Researcher: The target is a Uma2 family endonuclease from Methylococcaceae: MRLTHFLSALVFGKAIVSVQNPLQLGDLSEPEPDFTLLKPNADFYCSRHPNANDVLLLIEVADSSLSFDQNQKLRLYATHNIPEYWLMNLNDPCVEIYRQPHGDCYGEKTALRVGDSITLSQLDQITINIADIL

The starting nanobody, numbered sequentially, is: EVQLVESGGGLVQPGGSLRLSCAASGSISDILEMAWYRQAPGKGRELVAGINFVGRKIYADSVKGRFTISRDNAKNTLYLQMNSLRPEDTAVYYCAFISIRPGSDPIIAYWGQGTLVTVSS

Co-folded model of the target and the binder:
Amino acid sequence: MRLTHFLSALVFGKAIVSVQNPLQLGDLSEPEPDFTLLKPNADFYCSRHPNANDVLLLIEVADSSLSFDQNQKLRLYATHNIPEYWLMNLNDPCVEIYRQPHGDCYGEKTALRVGDSITLSQLDQITINIADIL
Amino acid sequence: EVQLVESGGGLVQPGGSLRLSCAASGSISDILEMAWYRQAPGKGRELVAGINFVGRKIYADSVKGRFTISRDNAKNTLYLQMNSLRPEDTAVYYCAFISIRPGSDPIIAYWGQGTLVTVSS
């Protein structure tokens, strides 16, 4: 997966890239996000699943959009205070960026397209050109 | 099954040098990162040095300028050249090869059994 290699090189030494791994959100939810950037951990989360406090960035890729499913995921991640959530929309090529979780929603939403760039909120030395991930 | 085997540890006087090697038995696809960790008695495991698939290197502050990480891609072998060794470098040194695959175990960290380095006069 090209995004896997891109992220791995980009965050080397600063975060762990997780791909479709269980993420423990409270006692009742264990989604498997398409991509997650996690805080460094010396055993690579072998002894426990990562939880919401470990997450720097969470990315879901929409291949065919079921807006109900995406709304449920957004609510789940906001409820558990995931600090930065990206929804990559492959059908209308853009990346929807959600920040500032509050309750079951995010207080900030931005849509970025090819030609835009963004600096990660939890890794402020990391900037991504949207053209490199769409 | 893949196994990593470290070698090159031993007893050395302060100021001396050692070269650690870590070789993979078996085939590992899509290695993204390789690293050396160490664990001194009574302490937690810490990163010593890492190298990623594009050749970028990182080092713990305590070893910068003294240790050099390198690799041989044709042999899937990782090296650590340790110069100007100090008593505080005494530890068991572990190598790790990290690959990422989608699925139920998508981060795969292969660990060696460790090689002891003792720096003592």

Modeller: All structures and binding effects here are computed predictions, not laboratory measurements.

Researcher: What happens with histidine in place of Asp30 in the binder's CDR1? The aspartate hydrogen-bonds to the target's His5.

Modeller: The change is predicted to impair binding severely, and no reliable pose emerges. A small, charged acceptor probably suits His5 better than a second imidazole.

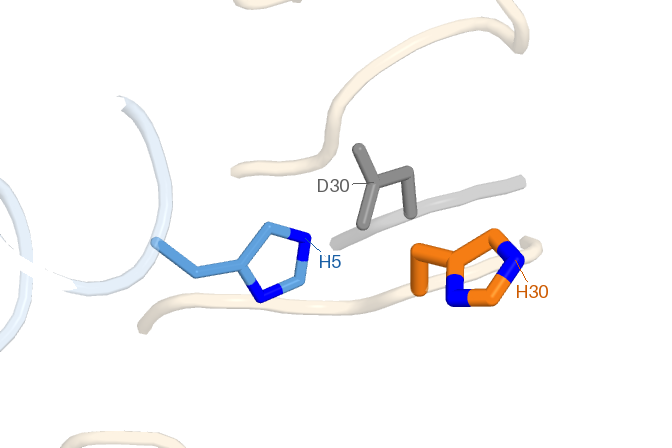
Histidine in place of Asp30 near His5, with the old side chain gray, the new one orange and the target blue. Dashes in these pictures mark polar contacts in a single prediction; some don't hold up in repeat predictions, and the text doesn't count them.

Researcher: And leucine in place of Phe53, the CDR2 residue resting on the target's helical His5 and Ala9?

Modeller: Predicted affinity falls sharply, and the binder's placement becomes uncertain. That helix may need a flat ring against it.

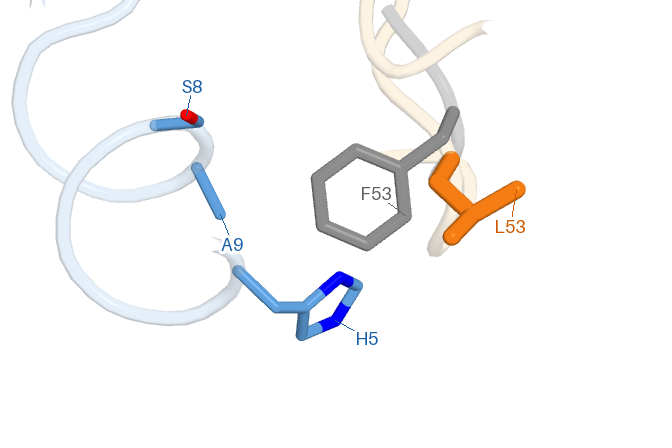
Leucine in place of Phe53, with the target's His5, Ser8 and Ala9.

Researcher: What about threonine in place of Asp30, plus glutamine in place of Ile107? That CDR3 isoleucine touches the target's Ser18 and Phe44.

Modeller: This design comes out behind in the prediction. Thr30 has no stable partner, Gln107 meets the target's Ile16 and Phe44, and the binder's Pro106 leaves the target's Asn21. Either the lost hydrogen bond or a polar group among hydrophobic neighbours could be responsible.

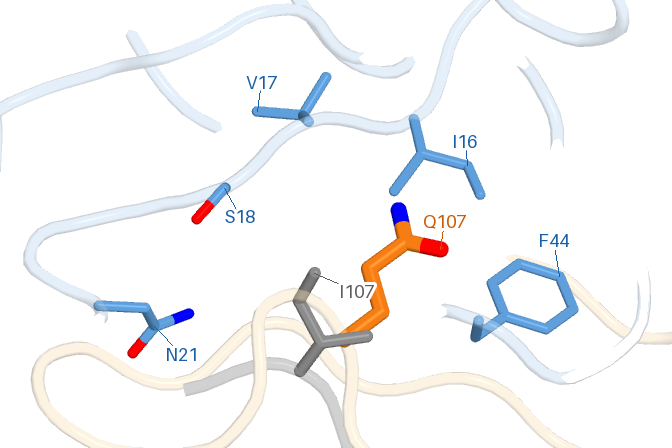
Glutamine in place of Ile107, with target residues including Ile16, Ser18 and Phe44.

Researcher: Suppose the only change is valine in place of Ile107, at that same Ser18 and Phe44 contact?

Modeller: Predicted binding is essentially unchanged, so isoleucine stays. Valine gives up that packing but makes a backbone hydrogen bond to the target's Asn21, perhaps an even trade.

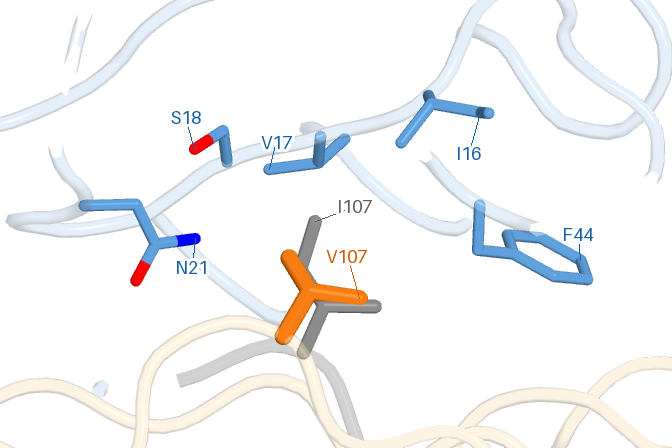
Valine in place of Ile107, with target residues including Ser18, Asn21 and Phe44.

Researcher: How about tyrosine in place of Phe53, against the target's His5 and Ala9?

Modeller: It is predicted to improve binding, and this becomes the working design. The ring keeps both contacts and adds a hydrogen bond to the His5 backbone, while the binder's Ile107 gains the target's Thr4. Either addition may contribute.

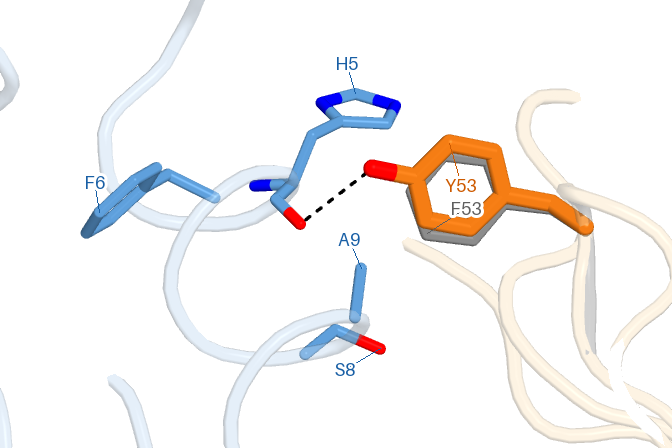
Tyrosine in place of Phe53, with the target's His5, Phe6, Ser8 and Ala9.

Researcher: What of phenylalanine in place of Leu32 and threonine in place of Ile100? The CDR1 leucine touches the target's His5 and Ser8, and the CDR3 isoleucine its Thr4.

Modeller: The predicted effect is strongly negative. The binder sits differently, and neither new residue holds a contact. Extra bulk at 32 or reduced hydrophobicity at 100 might disrupt the fit against the helix.

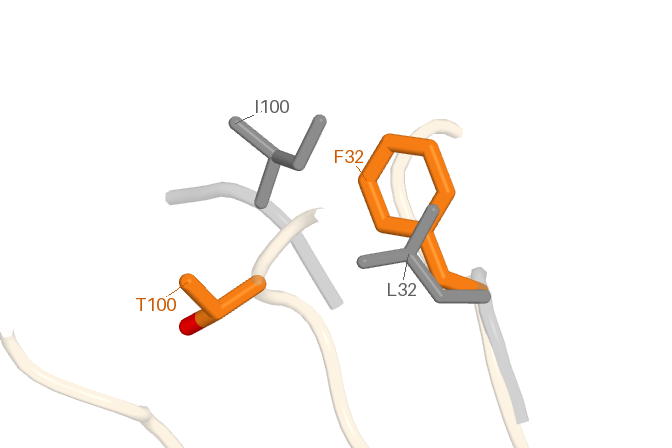
Phenylalanine in place of Leu32 and threonine in place of Ile100, with the old binder overlaid on the new pose and no target residue close enough to draw.

Researcher: And tryptophan in place of Tyr53, with methionine in place of Ile107? Tyr53 engages the target's His5 and Ala9, while Ile107 now lies on its Thr4, Val17 and Val19.

Modeller: Together they are predicted to diminish binding. Trp53 preserves tyrosine's contacts, hydrogen bond included, but the pose shifts and Met107 lies on the target's Ile16 and Phe44. The binder's Pro102 and Gly103 reach the target's Val19, while its Trp111 loses the target's Asp43. The rearrangement may be costly, but neither change can be singled out.

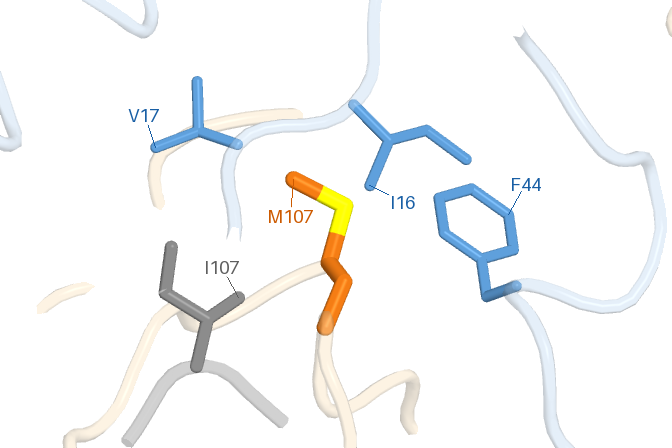
Methionine in place of Ile107, with the target's Ile16, Val17 and Phe44 and the old binder overlaid on the new pose.

Researcher: What does serine in place of Asp105 do? This CDR3 aspartate only grazes the target's Val19 and Gln20.

Modeller: Predicted affinity falls. Ser105 brushes the target's Asn21 as the pose shifts. Despite new contacts elsewhere, the binder's Leu32 loses the target's Ser8, and Ile107 loses Thr4 and Val19. Position 105 may influence how the loop sits.

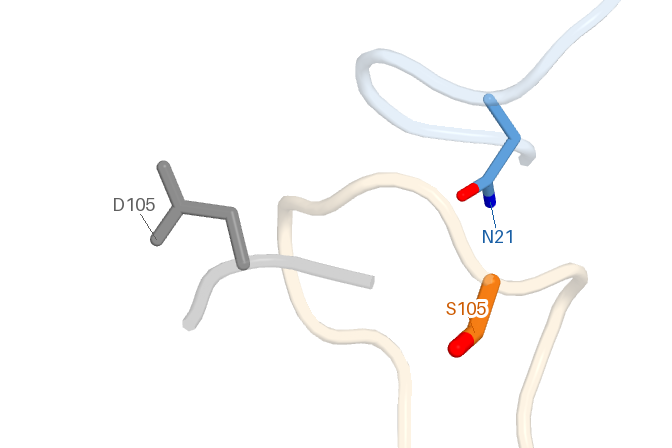
Serine in place of Asp105, with the target's Asn21 and the old binder overlaid on the new pose.

Researcher: And proline in place of Asp105, at that same light contact?

Modeller: It comes out far behind in the prediction, without a dependable pose. Proline restricts the backbone, which this version of the loop may not tolerate.

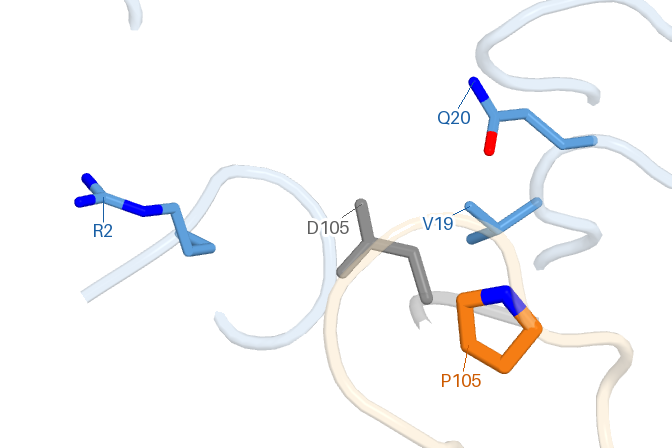
Proline in place of Asp105, with the target's Arg2, Val19 and Gln20.

Researcher: What about arginine in place of Pro106, which skims the target's Val19 and Asn21?

Modeller: That is predicted to boost binding, and it joins Tyr53 in the working design. Arg106 forms a salt bridge with the target's Glu32 and a hydrogen bond to its Gln20 backbone. A long, positive side chain probably reaches partners that proline cannot.

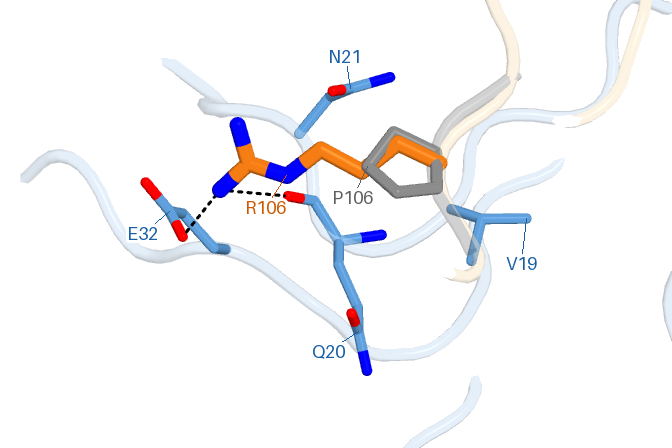
Arginine in place of Pro106, with the target's Val19, Gln20, Asn21 and Glu32.

Researcher: Then asparagine in place of Ser104, with tyrosine in place of Arg106? The serine has no regular partner, and the arginine holds the target's Gln20 and Glu32.

Modeller: Predicted affinity falls steeply. Asn104 finds no partner either, and Tyr106 merely rests on Gln20. Losing the salt bridge and hydrogen bond is the likelier cause, though Asn104 could contribute.

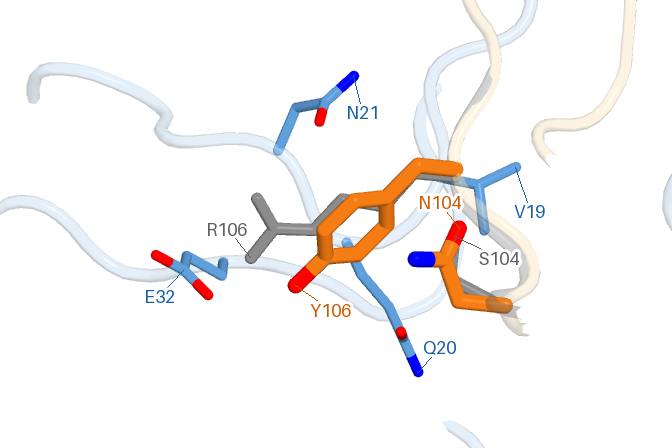
Asparagine in place of Ser104 and tyrosine in place of Arg106, with the target's Val19, Gln20, Asn21 and Glu32.

Researcher: How about proline in place of Asp105 together with proline in place of Ala109? The aspartate still grazes the target's Val19 and Gln20, and the CDR3 alanine touches its Phe44.

Modeller: The predicted effect is positive, and both enter the working design. Pro105 sits against Val19, while Pro109 lightly touches the target's Phe44 and Cys46. Pro105 fared badly earlier, so context seems to matter: the loop may accommodate it once Pro106 is replaced, or once Pro109 is present.

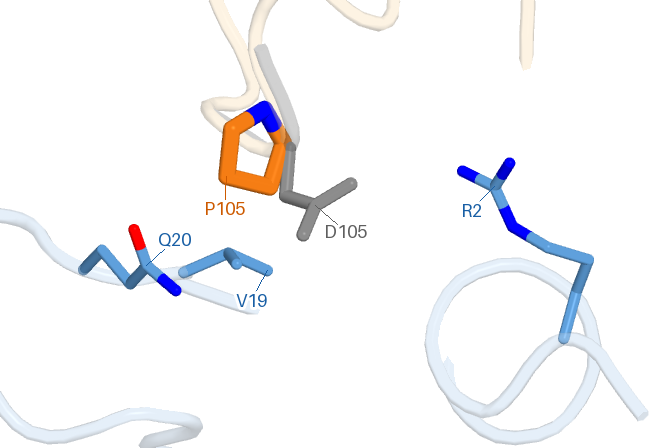
Proline in place of Asp105, with the target's Arg2, Val19 and Gln20.

Researcher: What about tyrosine in place of Asp30 and phenylalanine in place of Ile98? Asp30 bonds to the target's His5, and Ile98, in CDR3, leans on its Phe44.

Modeller: The pair is predicted to impair binding heavily, leaving no trustworthy pose. Removing the aspartate or crowding Phe44 could each explain it.

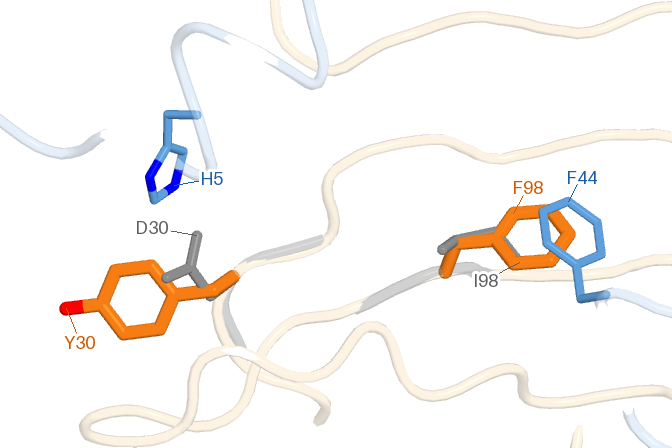
Tyrosine in place of Asp30 and phenylalanine in place of Ile98, overlaid on the earlier pose with the target's His5 and Phe44.

Researcher: And tryptophan in place of Asp30, with leucine in place of Ile107? The old residues contact the target's His5 and its Thr4, Val17 and Val19, respectively.

Modeller: This design lands far behind in the prediction, its pose unresolved. Every design lacking Asp30 has lost ground, which casts suspicion on the tryptophan without clearing the leucine.

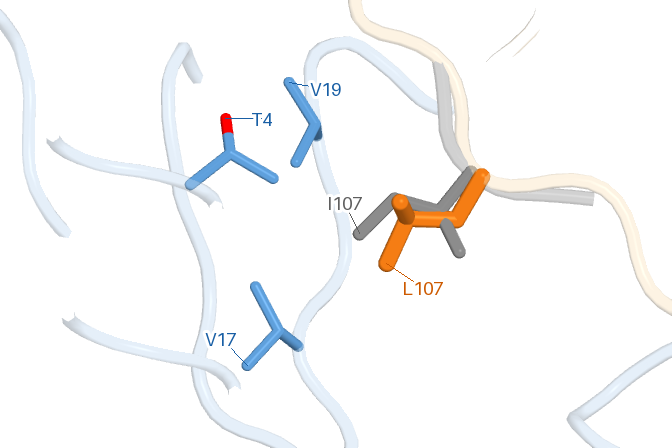
Leucine in place of Ile107, with the target's Thr4, Val17 and Val19.

Researcher: What happens with phenylalanine in place of Tyr53, which touches the target's His5 and Ala9 and bonds to the His5 backbone?

Modeller: Predicted binding holds about level, so tyrosine stays. Phenylalanine keeps the packing without the hydrogen bond, suggesting that with this CDR3 the ring matters more than the hydroxyl.

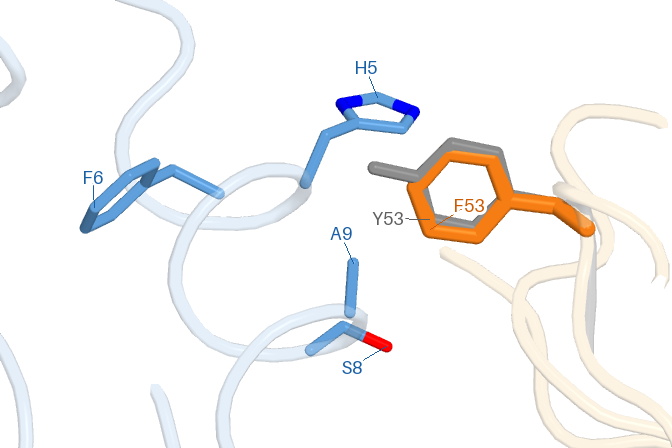
Phenylalanine in place of Tyr53, with the target's His5, Phe6, Ser8 and Ala9.

Researcher: Which design is best overall?

Modeller: The one carrying Tyr53, Pro105, Arg106 and Pro109, predicted to bind far better than the start, with a confident interface: EVQLVESGGGLVQPGGSLRLSCAASGSISDILEMAWYRQAPGKGRELVAGINYVGRKIYADSVKGRFTISRDNAKNTLYLQMNSLRPEDTAVYYCAFISIRPGSPRIIPYWGQGTLVTVSS

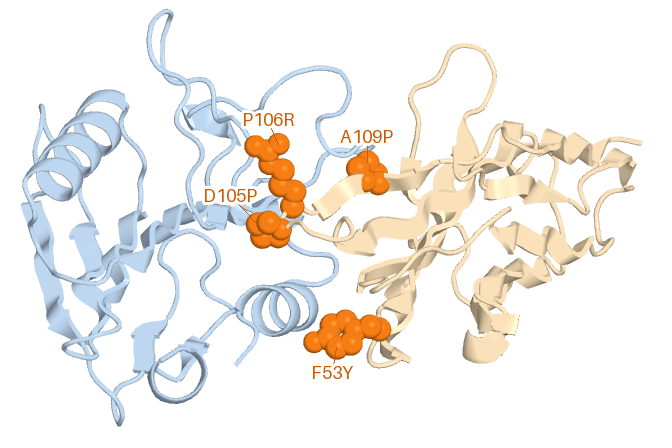
The final complex, with the target pale blue, the binder pale orange and side chains differing from the start as orange spheres.

Researcher: What does this target want from a binder?

Modeller: Along the target's helix, the predictions favor Asp30 bonding to His5, an aromatic ring at 53 and aliphatic side chains at 32 and 100. In CDR3 they favor Arg106 reaching the target's Glu32 and Gln20, a branched hydrophobic residue such as Ile107 on its Thr4, Val17 and Val19, and prolines at 105 and 109 together, alongside that arginine.

The target's Phe12 stays covered by binder positions 33, 52, 56 and 58, and its Phe44 by Tyr37, Ile98 and Trp111, though no design isolates their contributions. The predictions argue against replacing Asp30 or Arg106, putting leucine at 53, or introducing serine or proline alone at 105 in the original loop.